User: Which surface does this nanobody cover on its target, a RelE/ParE family toxin from a type II toxin-antitoxin system of Alphaproteobacteria?

Target: MGYRFSEQALNDADALYQSSLDQFGPRAAERYFAFMLNAAQFAADHPLASPERTGSSIPLRVRYFGAHLLVYQTVEGGIVIQRIFHQNQDWFDLL

Starting nanobody: EVQLQASGGGLVQAGGSLRLSCAASGSIIMFLYMAWYRQSPGKERELVAKSFTTGTEYADSVKGRFTISNDAAKNTVDLQMNSLKPEDTAVYYCNAFYLGRRGGRLRQEEVWGQGTQVTVSS

Here is the predicted structure of the unmutated complex.
């Protein structure tokens, strides 16, 4: 099963990469991105392992990695990662 | 722009070995996966092996004989092919899905290399 990033998720990932680079340097930023990609692949391989987040008709799921989370939607053949948020954001309200 | 260059094909006798190499060039931050596909005349292109961040996958027909490996320092993915059979004869294509920068922006892209011919004689 595969995964893709939405355009907004790519913008979120880019901001995350730059922040990680600035705070922790290039090796740490690359390791954290690898950690993110492992979480994305896990979600793609087990798309129903995370419970659906409800409160509306939006069919979204989350997968945590480190201090962040992936917001994703299942699709035929895998998942689409819609957003990447820091766990301390009010991310549910930003959806 | 990212390009893939495949090498290592050739003619080999059945039972022999070959090592294919795929070198990536260009602005790459991280691979989502790298893969080898093959296509024989009159057949559809098929996955041979795939290397992604959490593991590897192999076609049933090559399990135990082929090994995919990558070298992040060299931006390469190799396919070690042992115990080759005439039915392994095909054009082999490397493929990658990656995160990189284009125009200063983070992009996810798929890219294919040109094929390299593998011919296994009986």
């Amino acid at each position: 099963m595969g995964y893709r990033f939405s355009e907004q998720a790519l913008n979120d990932a880019d901001a995350l990469y730059q922040s990680s680079l600035d705070q922790f340097g290039p090796r740490a930023a690359e390791r954290y991105f690898a950690f993110m990609l492992n979480a994305a692949q896990f979600a793609a391989d087990h798309p129903l392992a995370s419970p659906e987040r409800t409160g509306s008709s939006i069919p979204l799921r989350v997968r945590y990695f480190g201090a962040h989370l992936l917001v994703y939607q299942t699709v035929e053949g895998g998942i689409v990662i819609q957003r990447i948020f820091h766990q301390n954001q009010d991310w549910f309200d930003l959806l | 722009e990212v390009q893939l260059q495949a090498s290592g094909g050739g003619l080999v006798q059945a039972g022999g070995s070959l090592r294919l190499s795929c070198a990536a060039s260009g602005s790459i931050i991280m691979f989502l996966y790298m893969a080898w596909y093959r296509q024989s005349p009159g057949k559809e292109r098929e996955l041979v092996a795939k290397s992604f961040t959490t593991g590897t996958e192999y076609a049933d027909s090559v399990k135990g004989r082929f090994t995919i490996s990558n070298d992040a320092a060299k931006n390469t993915v190799d396919l070690q092919m042992n115990s080759l059979k005439p039915e392994d004869t095909a054009v082999y294509y490397c493929n990658a899905f990656y995160l990189g920068r284009r125009g200063g922006r983070l992009r996810q892209e798929e890219v294919w290399g040109q094929g390299t011919q593998v011919t296994v004689s009986s």

Advisor: It covers the target's first strand (Y3 to F5) and two helical stretches, L10 to Y17 and E30 to Q41. CDR3 reaches the strand and the earlier stretch, CDR1 lies mainly over F33 and L37, and CDR2 meets N38 and Q41. Numbering is sequential along each chain, not by an antibody scheme. All structures and effects here are a model's predictions, plausible but untested by experiment.

User: What does T54->S do in the binder's CDR2?

Advisor: The variant ranks worse. T54 rests against target N38 and Q41, whereas serine only grazes Q41. Both have a hydroxyl, so threonine's methyl group probably supplies useful packing.

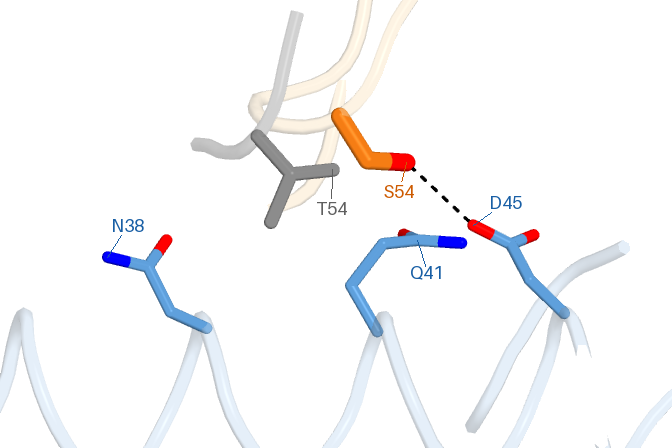
T54->S near target N38, Q41 and D45, with the old side chain gray, the new one orange and target residues blue. Only one of the repeated predictions is pictured each time, with dashes for its possible hydrogen bonds; the text follows the consensus of the predictions, so the two can differ.

User: And G100->P with R102->G, in CDR3?

Advisor: This ranks far worse. Neither original residue has a lasting target contact, yet the model cannot place the variant reliably. Proline restricts a backbone and glycine loosens it, so the loop's shape may be upset, though neither edit can be singled out.

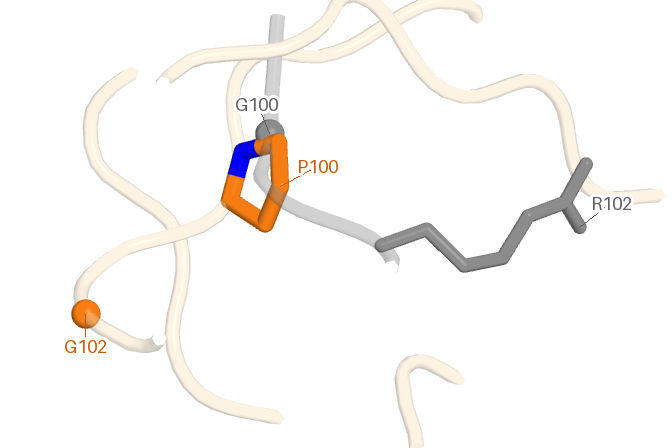
G100->P and R102->G, with no target residue near enough to draw.

User: How about I29->V in CDR1 with F97->I in CDR3?

Advisor: The pair is predicted to be neutral. The shorter V29 keeps target Y17 but loses F33. Position 97 trades a faint touch on Y3 for packing against M1, which binder L32 and Y33 also reach. Gains and losses may cancel, and the parent sequence stays.

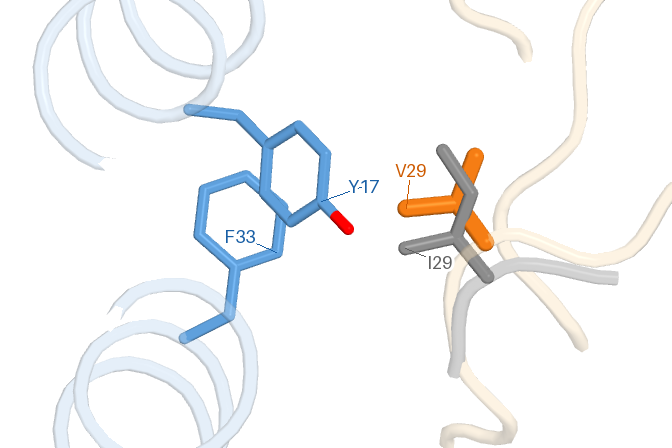
I29->V beside target Y17 and F33.

User: What about I29->Y?

Advisor: The modelled interaction gets weaker. Tyrosine keeps target F33 and hydrogen-bonds to E30, but leaves Y17, and the binder shifts. Despite new contacts elsewhere, CDR2 loses its F52 contact with target Q41 and its T53 hydrogen bond to N38. The ring may be too bulky for the original placement.

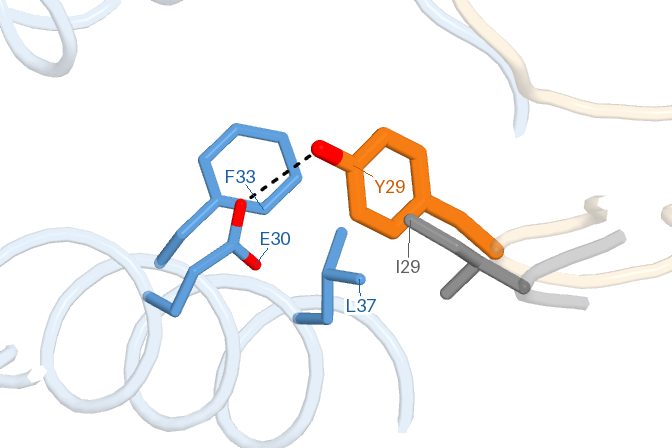
I29->Y near target E30, F33 and L37, with the old binder overlaid on the new pose.

User: What happens with F52->L in CDR2?

Advisor: It ranks better and becomes the parent sequence. Leucine lies against target Q41, as phenylalanine does. Binder T53 swaps its hydrogen bond to N38 for packing, and binder E57 comes near the like-charged target D45, so the contacts don't readily explain the gain.

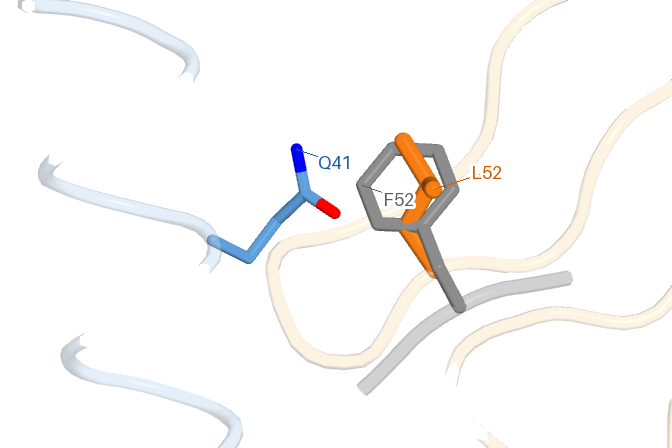
F52->L beside target Q41.

User: Does R107->K in CDR3 matter?

Advisor: The ranking hardly moves, so the edit is not kept. Either residue forms a salt bridge with target E7, which suggests the two positive side chains are interchangeable here.

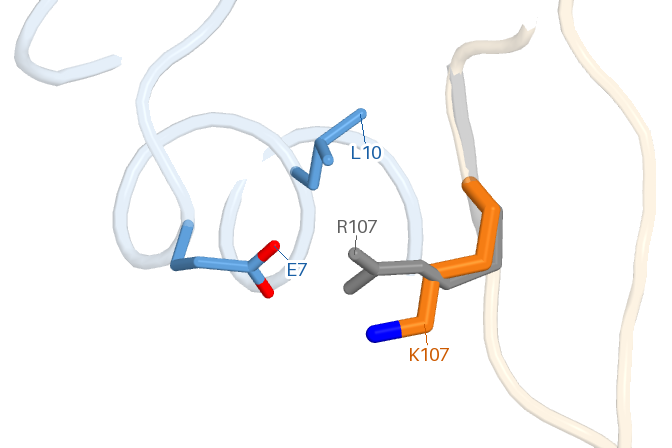
R107->K near target E7 and L10.

User: And Q108->D next door?

Advisor: This is predicted to be neutral, and the parent sequence keeps Q108. Glutamine hydrogen-bonds to the target backbone at Y3 and F5 and lies against R4. Aspartate gives up those bonds for a salt bridge to R4 and contact with L10, apparently an even exchange.

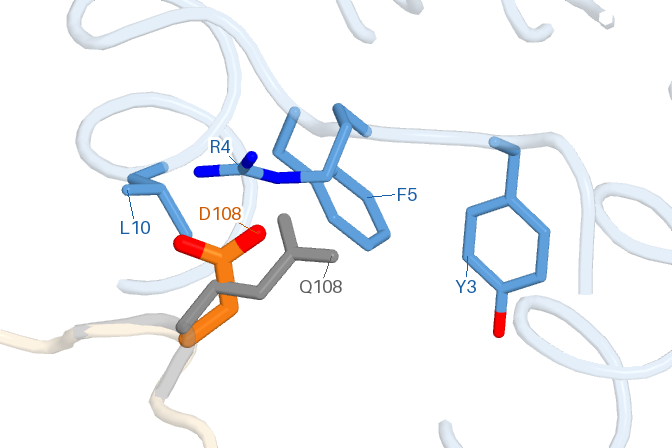
Q108->D with target Y3, R4, F5 and L10.

User: What does L106->Y do in CDR3?

Advisor: It is predicted to be strongly deleterious. Leucine nestles among target L10, A13, D14 and F33, while the tyrosine variant has no dependable docked position. That space probably suits a compact hydrophobic group and cannot hold the ring.

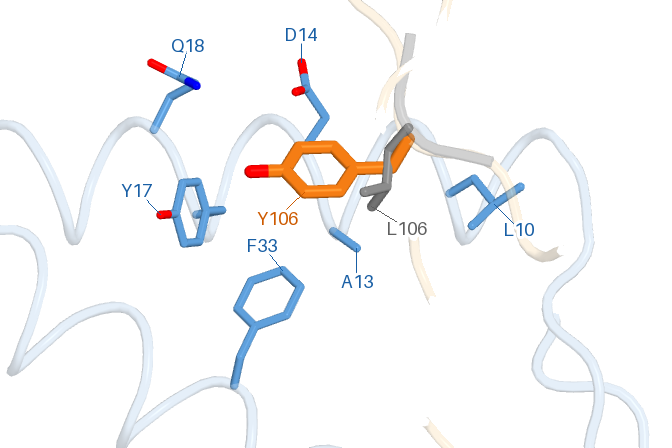
L106->Y amid target L10, A13, D14, Y17, Q18 and F33.

User: How does T54->F fare?

Advisor: The modelled interaction gets much weaker. In the parent sequence, T54 touches target Q41 and hydrogen-bonds to D45. Phenylalanine has no hydroxyl for that bond and lies against A34 and N38 instead, while binder T53 loses N38. Greater bulk seems a poor substitute for a small polar fit.

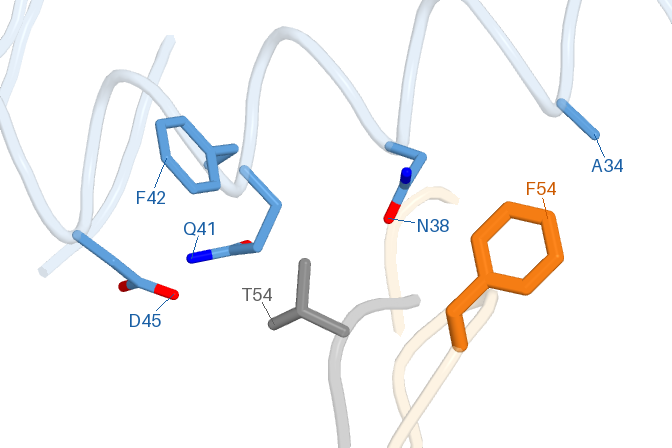
T54->F with target A34, N38, Q41, F42 and D45.

User: What about Y33->M in CDR1?

Advisor: The edit is predicted to be beneficial and is carried forward. Y33 has no persistent target contact, whereas the flexible methionine settles against target M1, as does binder L52. The T54 hydrogen bond to target D45 goes, but so does binder E57's unfavorable approach to D45. Hydrophobic packing around M1 plausibly contributes.

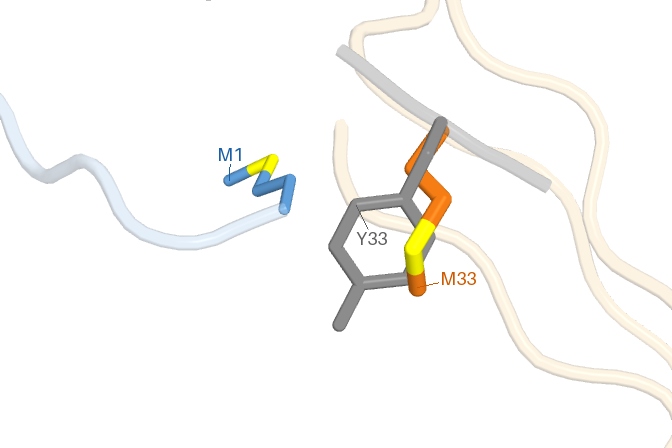
Y33->M beside target M1.

User: And L52->K together with T53->Y?

Advisor: The modelled interaction gets stronger, making this the parent sequence. Lysine loses target M1 but keeps Q41 and adds a salt bridge to D45. Tyrosine extends threonine's packing on L37 to A34 and N38, and hydrogen-bonds to N38 through the backbone. Binder T54 also reaches F42 and regains its bond to D45. Both edits look chemically apt, but this variant cannot divide the credit.

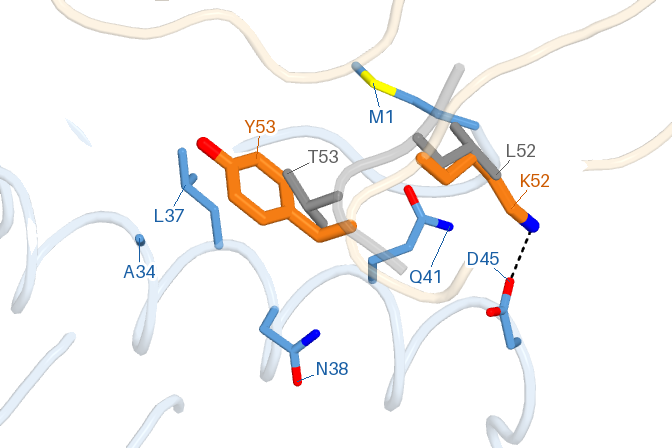
L52->K and T53->Y with target M1, A34, L37, N38, Q41 and D45.

User: What does F97->S do?

Advisor: That variant ranks worse. F97 now leans on target M1, while serine makes no lasting contact, and binder L32 and M33 lose M1 too. A sizeable hydrophobic residue here probably holds that cluster together.

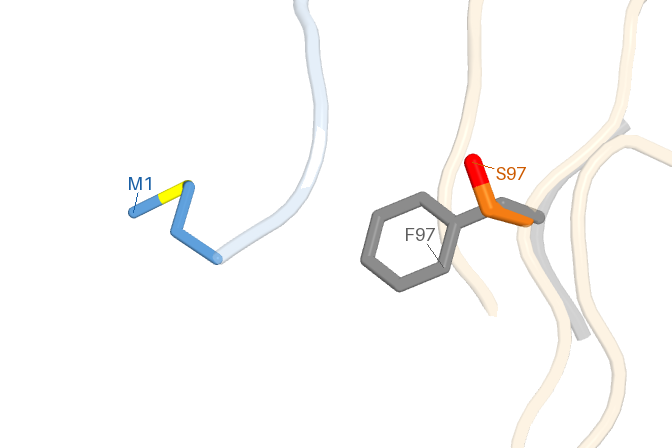
F97->S near target M1.

User: How about I29->M with L106->E?

Advisor: Together they rank far worse. I29 normally contacts target Y17, and L106 contacts L10, A13 and D14, but the variant cannot be positioned with confidence. Glutamate would put a negative charge in a largely hydrophobic spot beside D14, a plausible cause, though the methionine may also contribute.

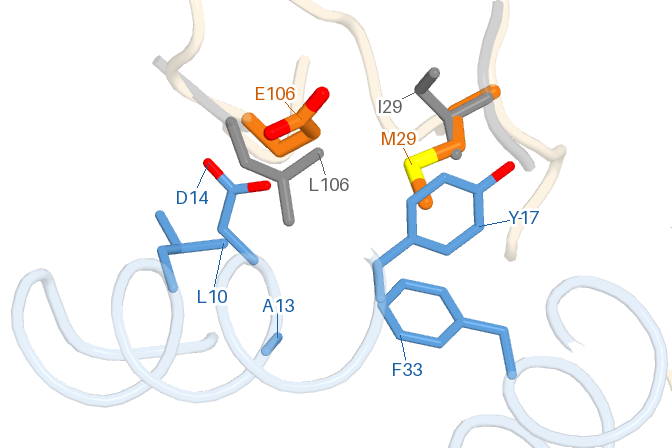
I29->M and L106->E near target L10, A13, D14, Y17 and F33, with the variant overlaid on the parent sequence's pose.

User: And L32->H in CDR1?

Advisor: It is predicted to be deleterious. Histidine keeps leucine's contacts with target M1 and L37, adds Y3 and F5, and hydrogen-bonds to Y3. Those additions don't explain the decline; perhaps burying a polar ring among hydrophobic residues costs more than they return.

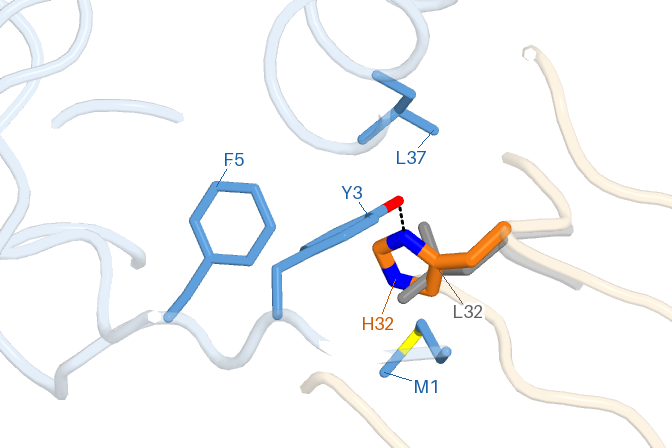
L32->H with target M1, Y3, F5 and L37.

User: What comes of T54->M?

Advisor: The modelled interaction gets far weaker. Threonine touches target Q41 and F42 and hydrogen-bonds to D45, but methionine retains only Q41. Binder Y53 also loses its backbone bond to N38. A long nonpolar side chain seems unable to reproduce threonine's fit.

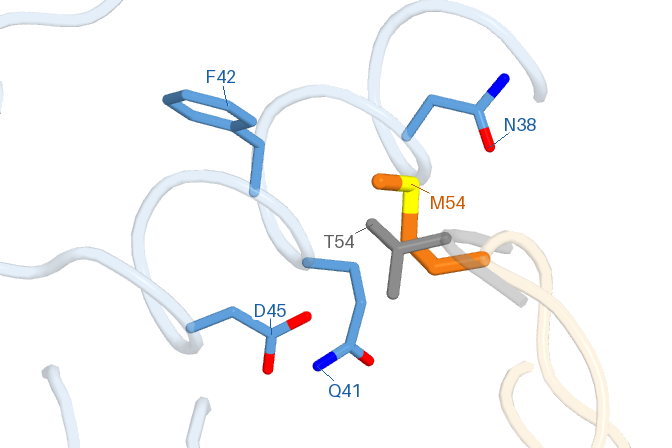
T54->M with target N38, Q41, F42 and D45.

User: What if Y53->T is combined with T54->G?

Advisor: The combination ranks much worse. T53 touches target N38 and Q41 but lacks tyrosine's reach to A34 and L37, and the backbone bond to N38 disappears. G54 makes none of threonine's contacts. Both positions lose packing, so either or both could be responsible.

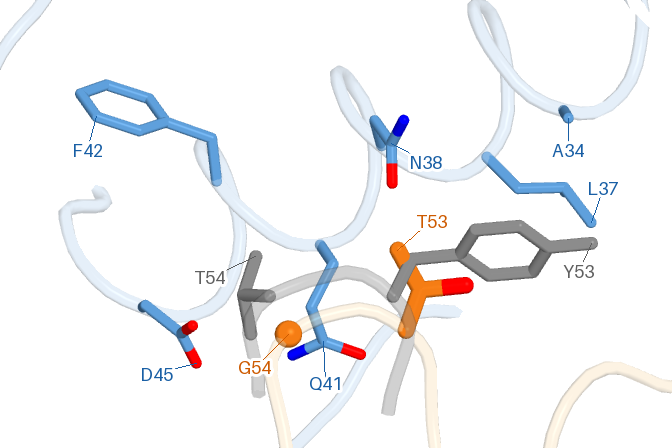
Y53->T and T54->G with target A34, L37, N38, Q41, F42 and D45.

User: How does K52->F turn out?

Advisor: This edit is predicted to be strongly deleterious. Phenylalanine still meets target Q41 but cannot form the salt bridge to D45. Binder Y53 loses its backbone bond to N38, and T54 loses F42. The lost charge and the ring's shape may both matter, since leucine also outranks phenylalanine in the starting design.

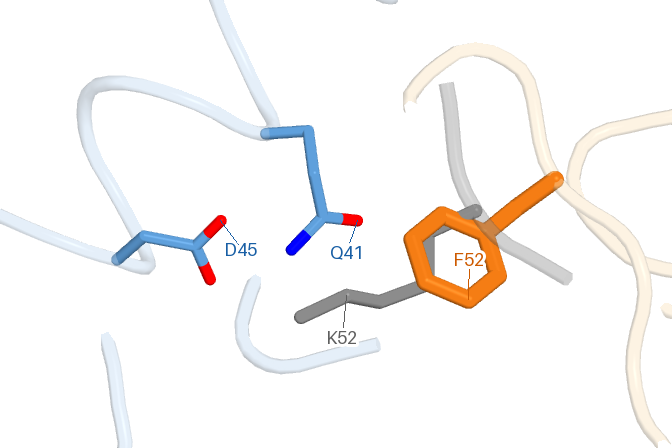
K52->F beside target Q41 and D45.

User: And Y53->G?

Advisor: The variant ranks far worse. Tyrosine spans target A34, L37 and N38, whereas glycine only brushes N38. Binder M30 also loses F33 and A34, and T54 loses F42. The ring probably both covers the helix and steadies its neighbors, and glycine's flexibility may add to the loss.

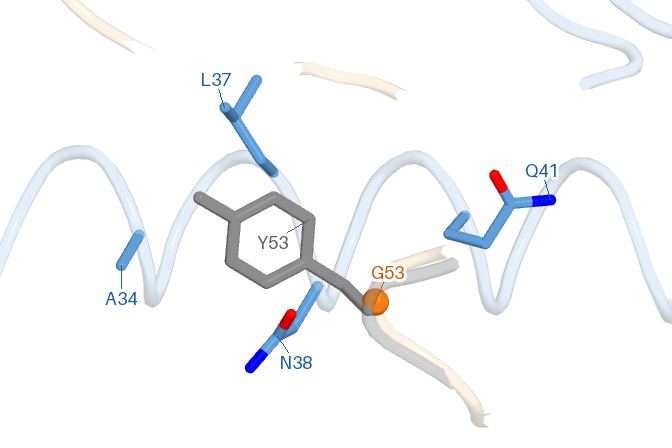
Y53->G with target A34, L37, N38 and Q41.

User: Which design ranks best overall?

Advisor: The one with Y33->M, F52->K (by way of leucine) and T53->Y. It ranks far better than the start, and its predicted interface is confident.

Best design: EVQLQASGGGLVQAGGSLRLSCAASGSIIMFLMMAWYRQSPGKERELVAKSKYTGTEYADSVKGRFTISNDAAKNTVDLQMNSLKPEDTAVYYCNAFYLGRRGGRLRQEEVWGQGTQVTVSS

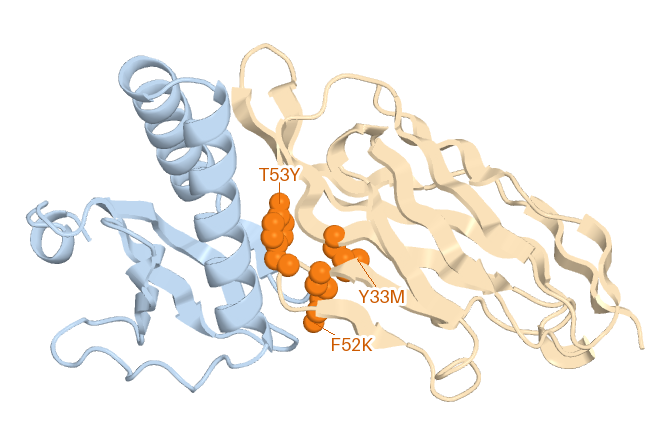
The whole final complex, with the target pale blue, the binder pale orange and side chains that differ from the start as orange spheres.

User: So what does this target want from a binder?

Advisor: The predictions favor a CDR2 matched closely to the target helix from A34 to D45. That means a positive K52 for D45, a broad aromatic Y53 over A34, L37 and N38, and T54, whose small branched side chain offers both packing and a hydroxyl.

They also favor hydrophobic binder residues L32, M33 and F97 around target M1, and a compact L106 against L10, A13 and D14. Binder I29, M30 and L99 cover the patch around target Y17 and F33, and R101 pairs with D14, though M30, L99 and R101 are never varied. There appears to be latitude at binder 107, for arginine or lysine, and at 108, for glutamine or aspartate.

The predictions argue against aromatic rings at binder 29, 52 and 106, polar replacements at 32 and 97, glycine at 53, and either shrinking or enlarging T54. Glutamate at 106 and the proline and glycine edits in CDR3 also look risky, although they appear only in paired edits.